Engineer: The target is phosphoserine phosphatase from Oscillospiraceae, possibly a single domain of it: MIADLYDFDKTVFRGESGSEFWLFCLKRHPSIIRYLPKQLSGFFGCCVFHKISKKRCKELFYSYLPSIDAEREAELFWDKNAGRINEWFNPKGNDVPTIVCSASPVFQIKPICDRLGVNLLIATQMDHRTGLISGENCKGEEKVKRIGQEASGYEMRDVYTDNLVSDRPILELAKRKKYHVENGSLSEI

The starting minibinder is: SKRARRLARFILFAHDLFREFFSNDDDDDDEEDEELFKKFEEYFRENGDEELLEELKKLFLENQ

Folding the sequences together gives this model.
């Protein structure tokens, strides 16, 4: 079987959905601001003092999820932001299956992936009620591992990403073309 | 109010910082992490809150 493979943030979507979802939720539920110290503590522990993992930093960032209905908020987020999906991304019109592989949490991007007809979503497995990650952050080499587990019957034809460094492992899966996405514009590399 | 506007500005700065962190989150790229922290320091310096920044650094160190 042959499929096309896409990163999501800054590739399919003209933005970074994790931080934008947070701001969206904060505007609708201002009490979420009380989690900002915990979120910043994760950032400092990870990026300044190098004492916690990037996975744990992401969990701390999402520690506000228990205070909202995250699945409902994700649906509402995409009701507002679906227009920022790049117009060239058309899974329903594609001649092969479309696979999205993303570090973004499944609960957060599944609503838009389902609406667009994405055939397989491989993404960070986060509990939408707690923000805790099962397994690993779906990034870099972990993307390749997850693809081998969840899409083993597929060879990747074309691969699309905005980040040529972190997504170098999945770019090497491409059997035909590799695309770099910048500001919604494609260029073959 | 002036305090409300300062809070809103900080929230937008924090949003931009988190956005960059998640966009460039590579476990092996300490240079990107340092660049992000540099932006944080510049924010407080430009807004006249350098002493508060140093106190926050101490508090976060003690809570890690």

Analyst: All structures and binding effects here come from computational prediction, with no laboratory measurement behind them.

Engineer: What does H15A+L61K do to the binder?

Analyst: Predicted affinity is about unchanged, so the starting design remains the incumbent. In the binder's first helix, Ala15 gives up histidine's hydrogen bonds to target Ser19 but still touches target Trp22 and Leu23. In its third helix, Lys61 loses leucine's contact with target Phe49. Neither lost interaction appears essential.

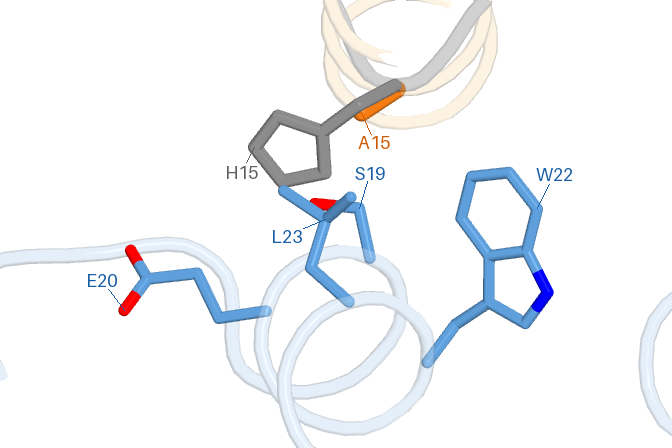
H15A beside target Ser19, Glu20, Trp22 and Leu23, with the old side chain gray, the new one orange and target residues blue. Dashes in these pictures mark polar contacts in a single prediction; the text follows the consensus of the predictions, so the two can differ.

Engineer: And I11Y+F37I?

Analyst: This mutant is expected to be a much weaker binder and is dropped. Binder Ile11 rests against target Leu26 and Ile33, while Phe37, in the binder's second helix, meets target Phe44 and Val48. After the swaps there is no reliable bound structure, so crowding by tyrosine or lost aromatic packing can only be guesses.

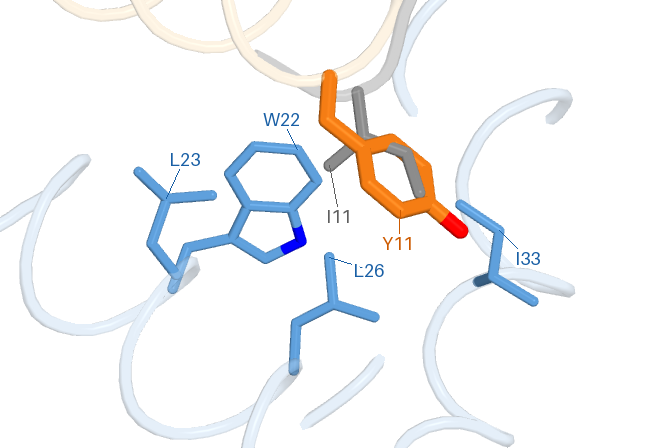
I11Y with target Trp22, Leu23, Leu26 and Ile33.

Engineer: How does F21L+D49V fare?

Analyst: It ties by the score, and the incumbent stays. The smaller binder Leu21 keeps target Cys47 and Lys54 but no longer reaches Cys46 or Cys57, suggesting that a ring is optional here. Binder position 49, in the third helix, has no consistent target contact in either form.

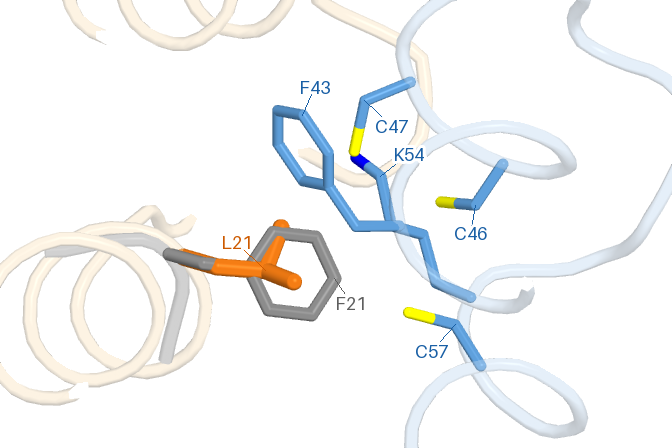
F21L among target Phe43, Cys46, Cys47, Lys54 and Cys57.

Engineer: What about N24Q+D25E, in the loop after the binder's first helix?

Analyst: The pair is predicted to improve binding and becomes the incumbent. Binder Asn24 only grazes target Lys139, whereas Gln24 hydrogen-bonds to target Lys54 and makes a backbone hydrogen bond with Lys139. Binder Glu25 trades aspartate's backbone bond with Lys139 for packing against target Asn163 and Val165, plus a backbone-to-backbone bond with Ser166. Each side chain is one methylene longer, which may help the loop settle against these partners, though their contributions cannot be separated.

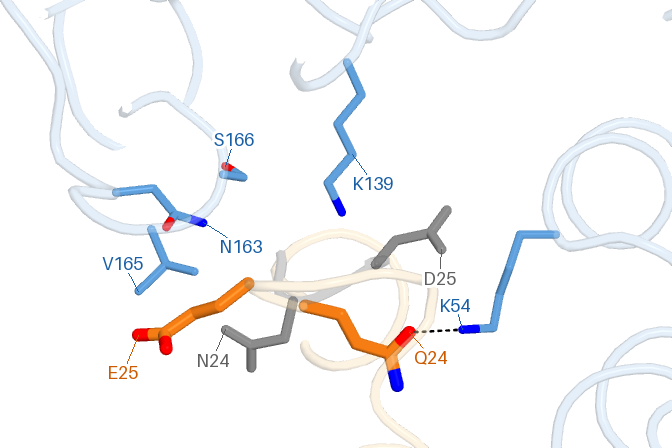
N24Q+D25E near target Lys54, Lys139, Asn163, Val165 and Ser166, with the old binder overlaid on the new pose.

Engineer: And Q24T+E25H at those same positions?

Analyst: Predicted affinity decreases, so Gln24 and Glu25 stay. Binder Thr24 and His25 merely brush the target's lysines, and the hydrogen bonds from both positions disappear. Binder Asp27 also loses its backbone bond with target Lys54. A short, branched side chain and a ring seem to suit this polar network less well than the flexible pair.

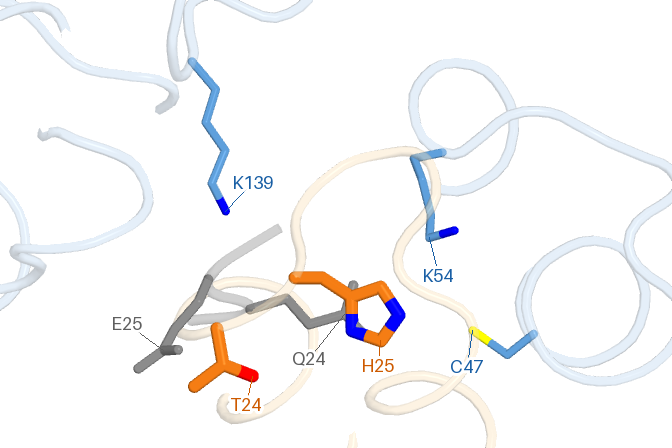
Q24T+E25H near target Cys47, Lys54 and Lys139, with the old binder overlaid on the new pose.

Engineer: What happens with D27Y+F60W?

Analyst: It underperforms in silico and is set aside. Tyr27, in the binder's loop, touches target Val165 but cannot form aspartate's salt bridge with target Lys139. In the third helix, binder Trp60 leaves target Leu40 and spreads onto Gly45, Phe49 and Lys51. The lost charge pairing may outweigh that broader coverage, but either swap could be responsible.

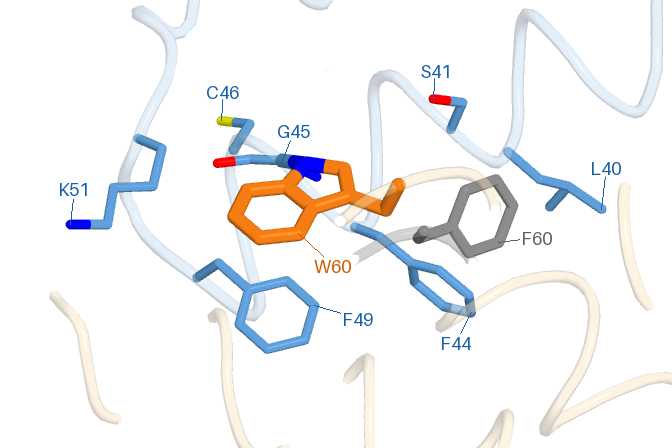
F60W against target Leu40, Ser41, Phe44, Gly45, Cys46, Phe49 and Lys51.

Engineer: How about I11V+H15Y?

Analyst: The mutant is level with the incumbent by the score and is not adopted. Binder Val11 holds target Leu26 but falls short of Ile33. Binder Tyr15 loses the hydrogen bond to target Ser19 while adding contact with Glu20. The swaps could each be harmless, or could offset one another.

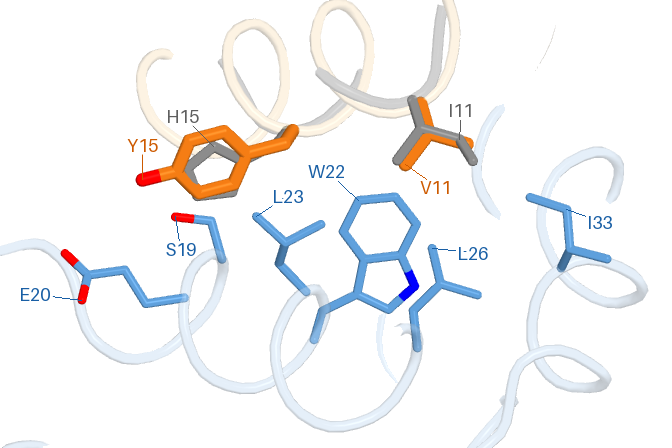
I11V+H15Y beside target Ser19, Glu20, Trp22, Leu23, Leu26 and Ile33.

Engineer: And I11L+L36Y?

Analyst: These are predicted to impair binding severely and are discarded. Binder Leu11 retains target Leu26 and Ile33, and Tyr36, in the binder's second helix, keeps target Phe43 and adds Cys47. Those local contacts don't explain the drop. However, the binder's loop loses hydrogen bonds to target Lys54 and Ser166, so the changed packing may displace it.

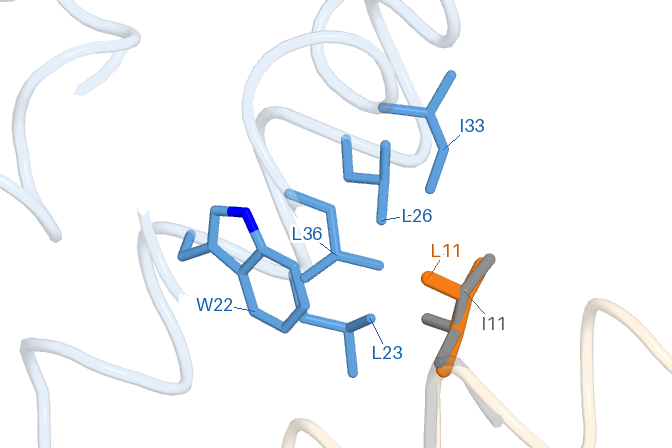
I11L with target Trp22, Leu23, Leu26, Ile33 and Leu36.

Engineer: What does Q64F do, at the binder's C-terminus?

Analyst: It is expected to make a stronger binder and gives us a new incumbent. Glutamine only skims target Gly45, Phe49 and Lys51, while phenylalanine packs against them and reaches target Ser41 and Ile52. This single swap accounts for the gain, probably because a flat, nonpolar ring can lie over the glycine and cover the hydrophobic side chains nearby.

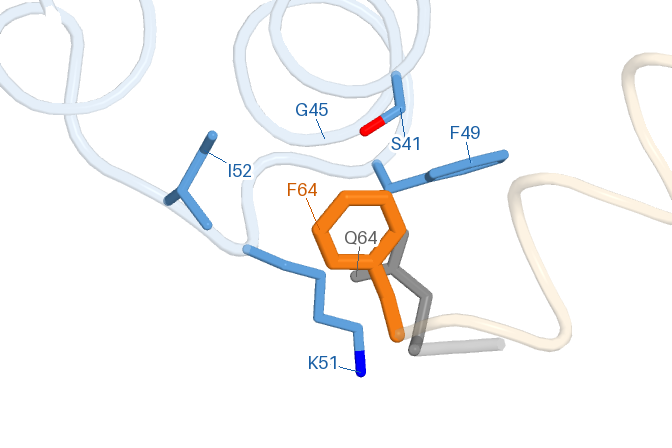
Q64F against target Ser41, Gly45, Phe49, Lys51 and Ile52.

Engineer: What about L17A, in the first helix?

Analyst: Predicted affinity decreases sharply, so leucine stays. Binder Leu17 packs against target Phe43, which alanine's methyl group cannot reach. Binder Phe18 loses that same ring, and binder Phe64 loses target Phe49. Leu17 therefore seems to support the wider hydrophobic interface as well as its own contact.

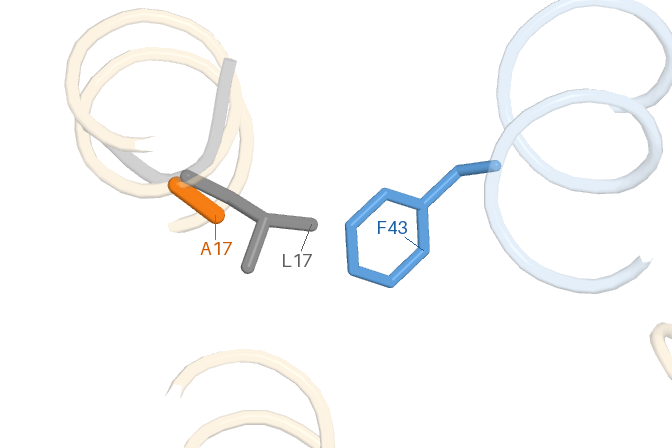
L17A opposite target Phe43.

Engineer: How does R19S+K57Y+L61K compare?

Analyst: It outperforms in silico, and all three swaps carry forward. In the third helix, binder Tyr57 lies against target Val48 and Phe49, where lysine touched Phe44, and binder Lys61 retains contact with Phe49. In the first, binder Ser19 largely gives up arginine's contact with target Glu16, while binder Ser23 gains a hydrogen bond to target Lys10. Tyrosine's ring on a nonpolar patch is a plausible cause, but it is not isolated.

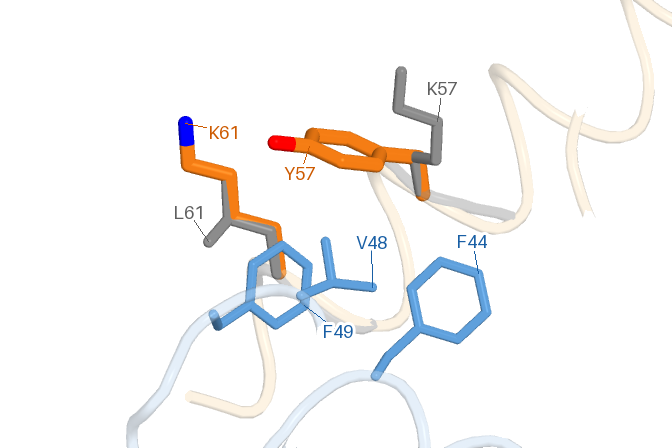
K57Y+L61K beside target Phe44, Val48 and Phe49.

Engineer: And H15A by itself?

Analyst: Predicted affinity holds roughly steady, and the incumbent keeps histidine. Binder Ala15 again loses target Ser19 while retaining Trp22 and Leu23, and binder Leu12 now touches that Leu23 too. This supports the idea that histidine's hydrogen bond is dispensable.

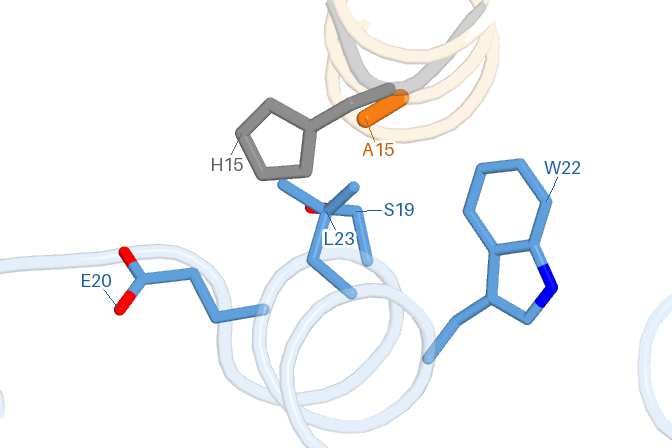
H15A with target Ser19, Glu20, Trp22 and Leu23.

Engineer: What comes of A14L+F21L, both in the first helix?

Analyst: This mutant is superior by the score and takes over as incumbent. Binder Ala14 touches only target Trp22, whereas Leu14 extends to target Leu36 and Leu40, apparently filling a hydrophobic hollow. Binder Leu21 again keeps target Cys47 and Lys54 while releasing Cys46 and Cys57. The earlier tie involving F21L points toward Leu14, though the swaps may cooperate.

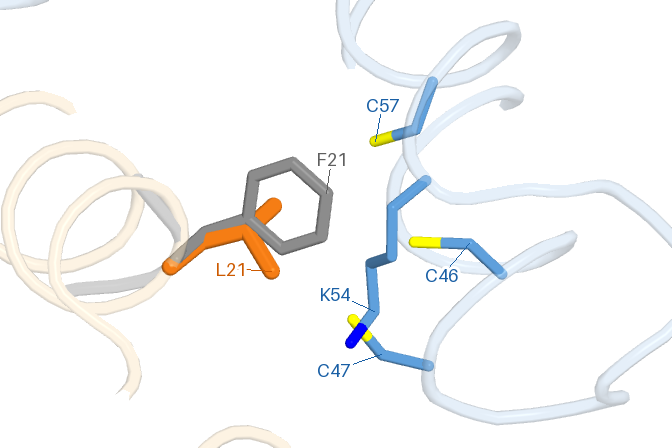
F21L near target Cys46, Cys47, Lys54 and Cys57.

Engineer: What about F18Y+E25I?

Analyst: It is expected to bind about as well, so the incumbent stands. Binder Tyr18 gains a hydrogen bond to the backbone of target Gln39 and keeps target Phe61, but loses Phe43. Binder Ile25 preserves both the packing on target Val165 and the backbone bond with Ser166, suggesting that this position need not be acidic.

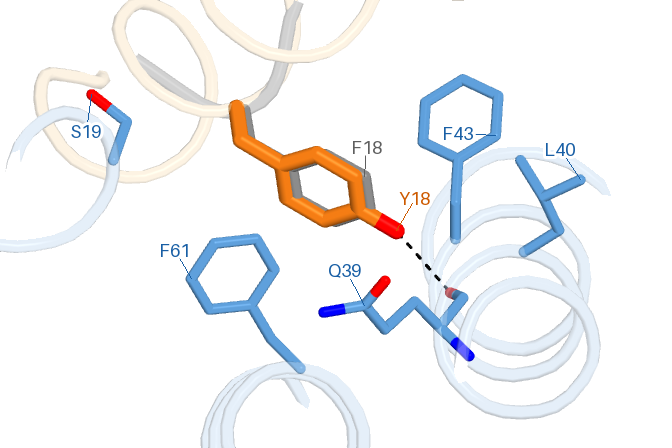
F18Y among target Ser19, Gln39, Leu40, Phe43 and Phe61.

Engineer: And L52E, in the third helix?

Analyst: It is neutral in silico and is not kept. Neither leucine nor glutamate makes lasting contact with the target, which probably explains why the added charge matters so little.

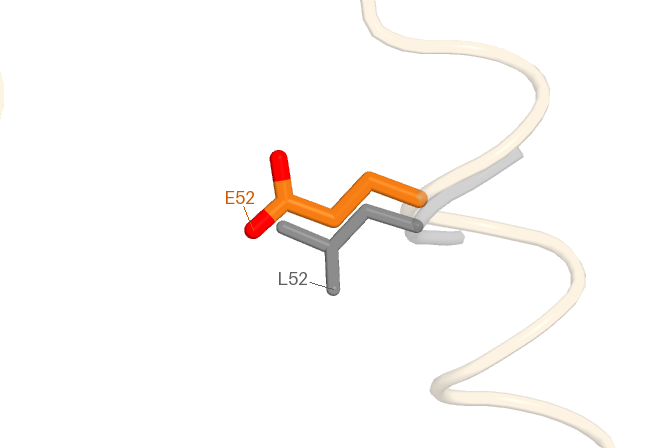
L52E, with no target residue close enough to be drawn.

Engineer: How does L17W+D27Y+Y57M do?

Analyst: It is far inferior by the score, leaving the incumbent in place. Binder Trp17 keeps target Phe43 and adds Leu40, but binder Leu14 loses that Leu40, hinting at crowding. Binder Tyr27 again forfeits the salt bridge with target Lys139. Binder Met57 exchanges target Val48 for Phe44 while still touching Phe49. Any of these could contribute.

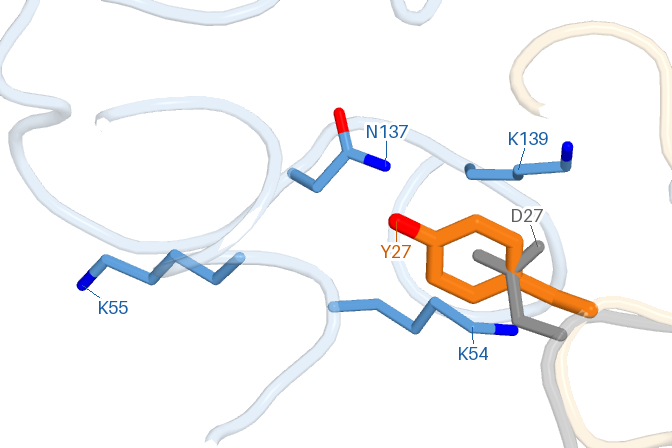
D27Y near target Lys54, Lys55, Asn137 and Lys139.

Engineer: And L12Y+E42S?

Analyst: Predicted affinity barely moves, and neither swap is retained. Binder Tyr12 packs on target Leu23, which leucine only grazes, and hydrogen-bonds to target Lys27. Binder position 42, in the second helix, has no stable target contact either way. The new interactions may be too peripheral to matter.

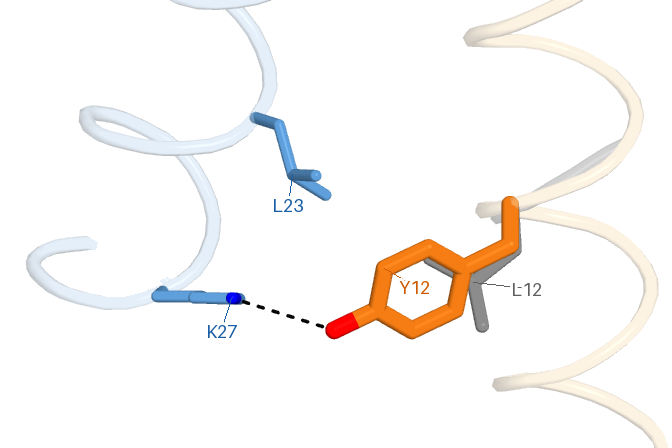
L12Y beside target Leu23 and Lys27.

Engineer: Which design comes out best overall?

Analyst: The one carrying A14L+R19S+F21L+N24Q+D25E+K57Y+L61K+Q64F. It has a confidently modelled interface and is expected to be a much stronger binder than the start. Its sequence is: SKRARRLARFILFLHDLFSELFSQEDDDDDEEDEELFKKFEEYFRENGDEELLEELYKLFKENF

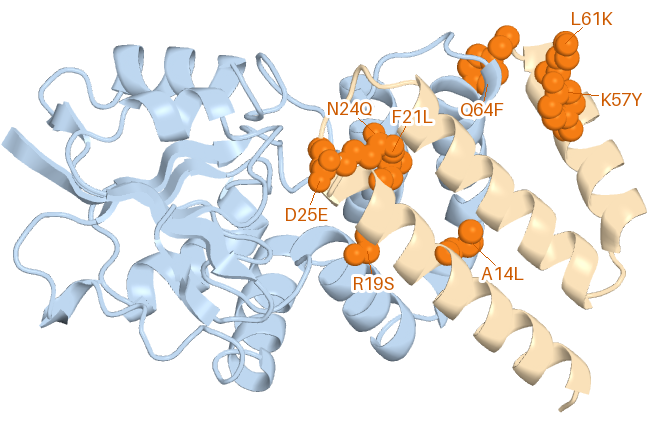
The whole final complex, with the target pale blue, the binder pale orange and side chains that differ from the start as orange spheres.

Engineer: What does this target want from a binder?

Analyst: The predictions favor broad hydrophobic coverage with a polar loop alongside. In the binder's first helix, that means aliphatic side chains at 11, 14 and 17, facing target Trp22, Leu26, Leu40 and Phe43, and an aromatic at 18. Binder Leu36, Phe37, Phe40, Tyr57, Phe60 and Phe64 cover the target's stretch from Leu40 to Ile52. The clearest single-swap evidence is for leucine at 17 and phenylalanine at 64.

In the binder's loop, the predictions favor Gln24 and Asp27 against target Lys54 and Lys139, with a residue at 25 that preserves the backbone bond to target Ser166. Binder positions 12, 15, 21, 42, 49 and 52 tolerate the swaps tried. They argue against alanine at 17 and against threonine and histidine together at 24 and 25. Tyrosine at 11, 27 or 36 and tryptophan at 17 or 60 also warrant caution, though each underperforms in silico only in company with other swaps.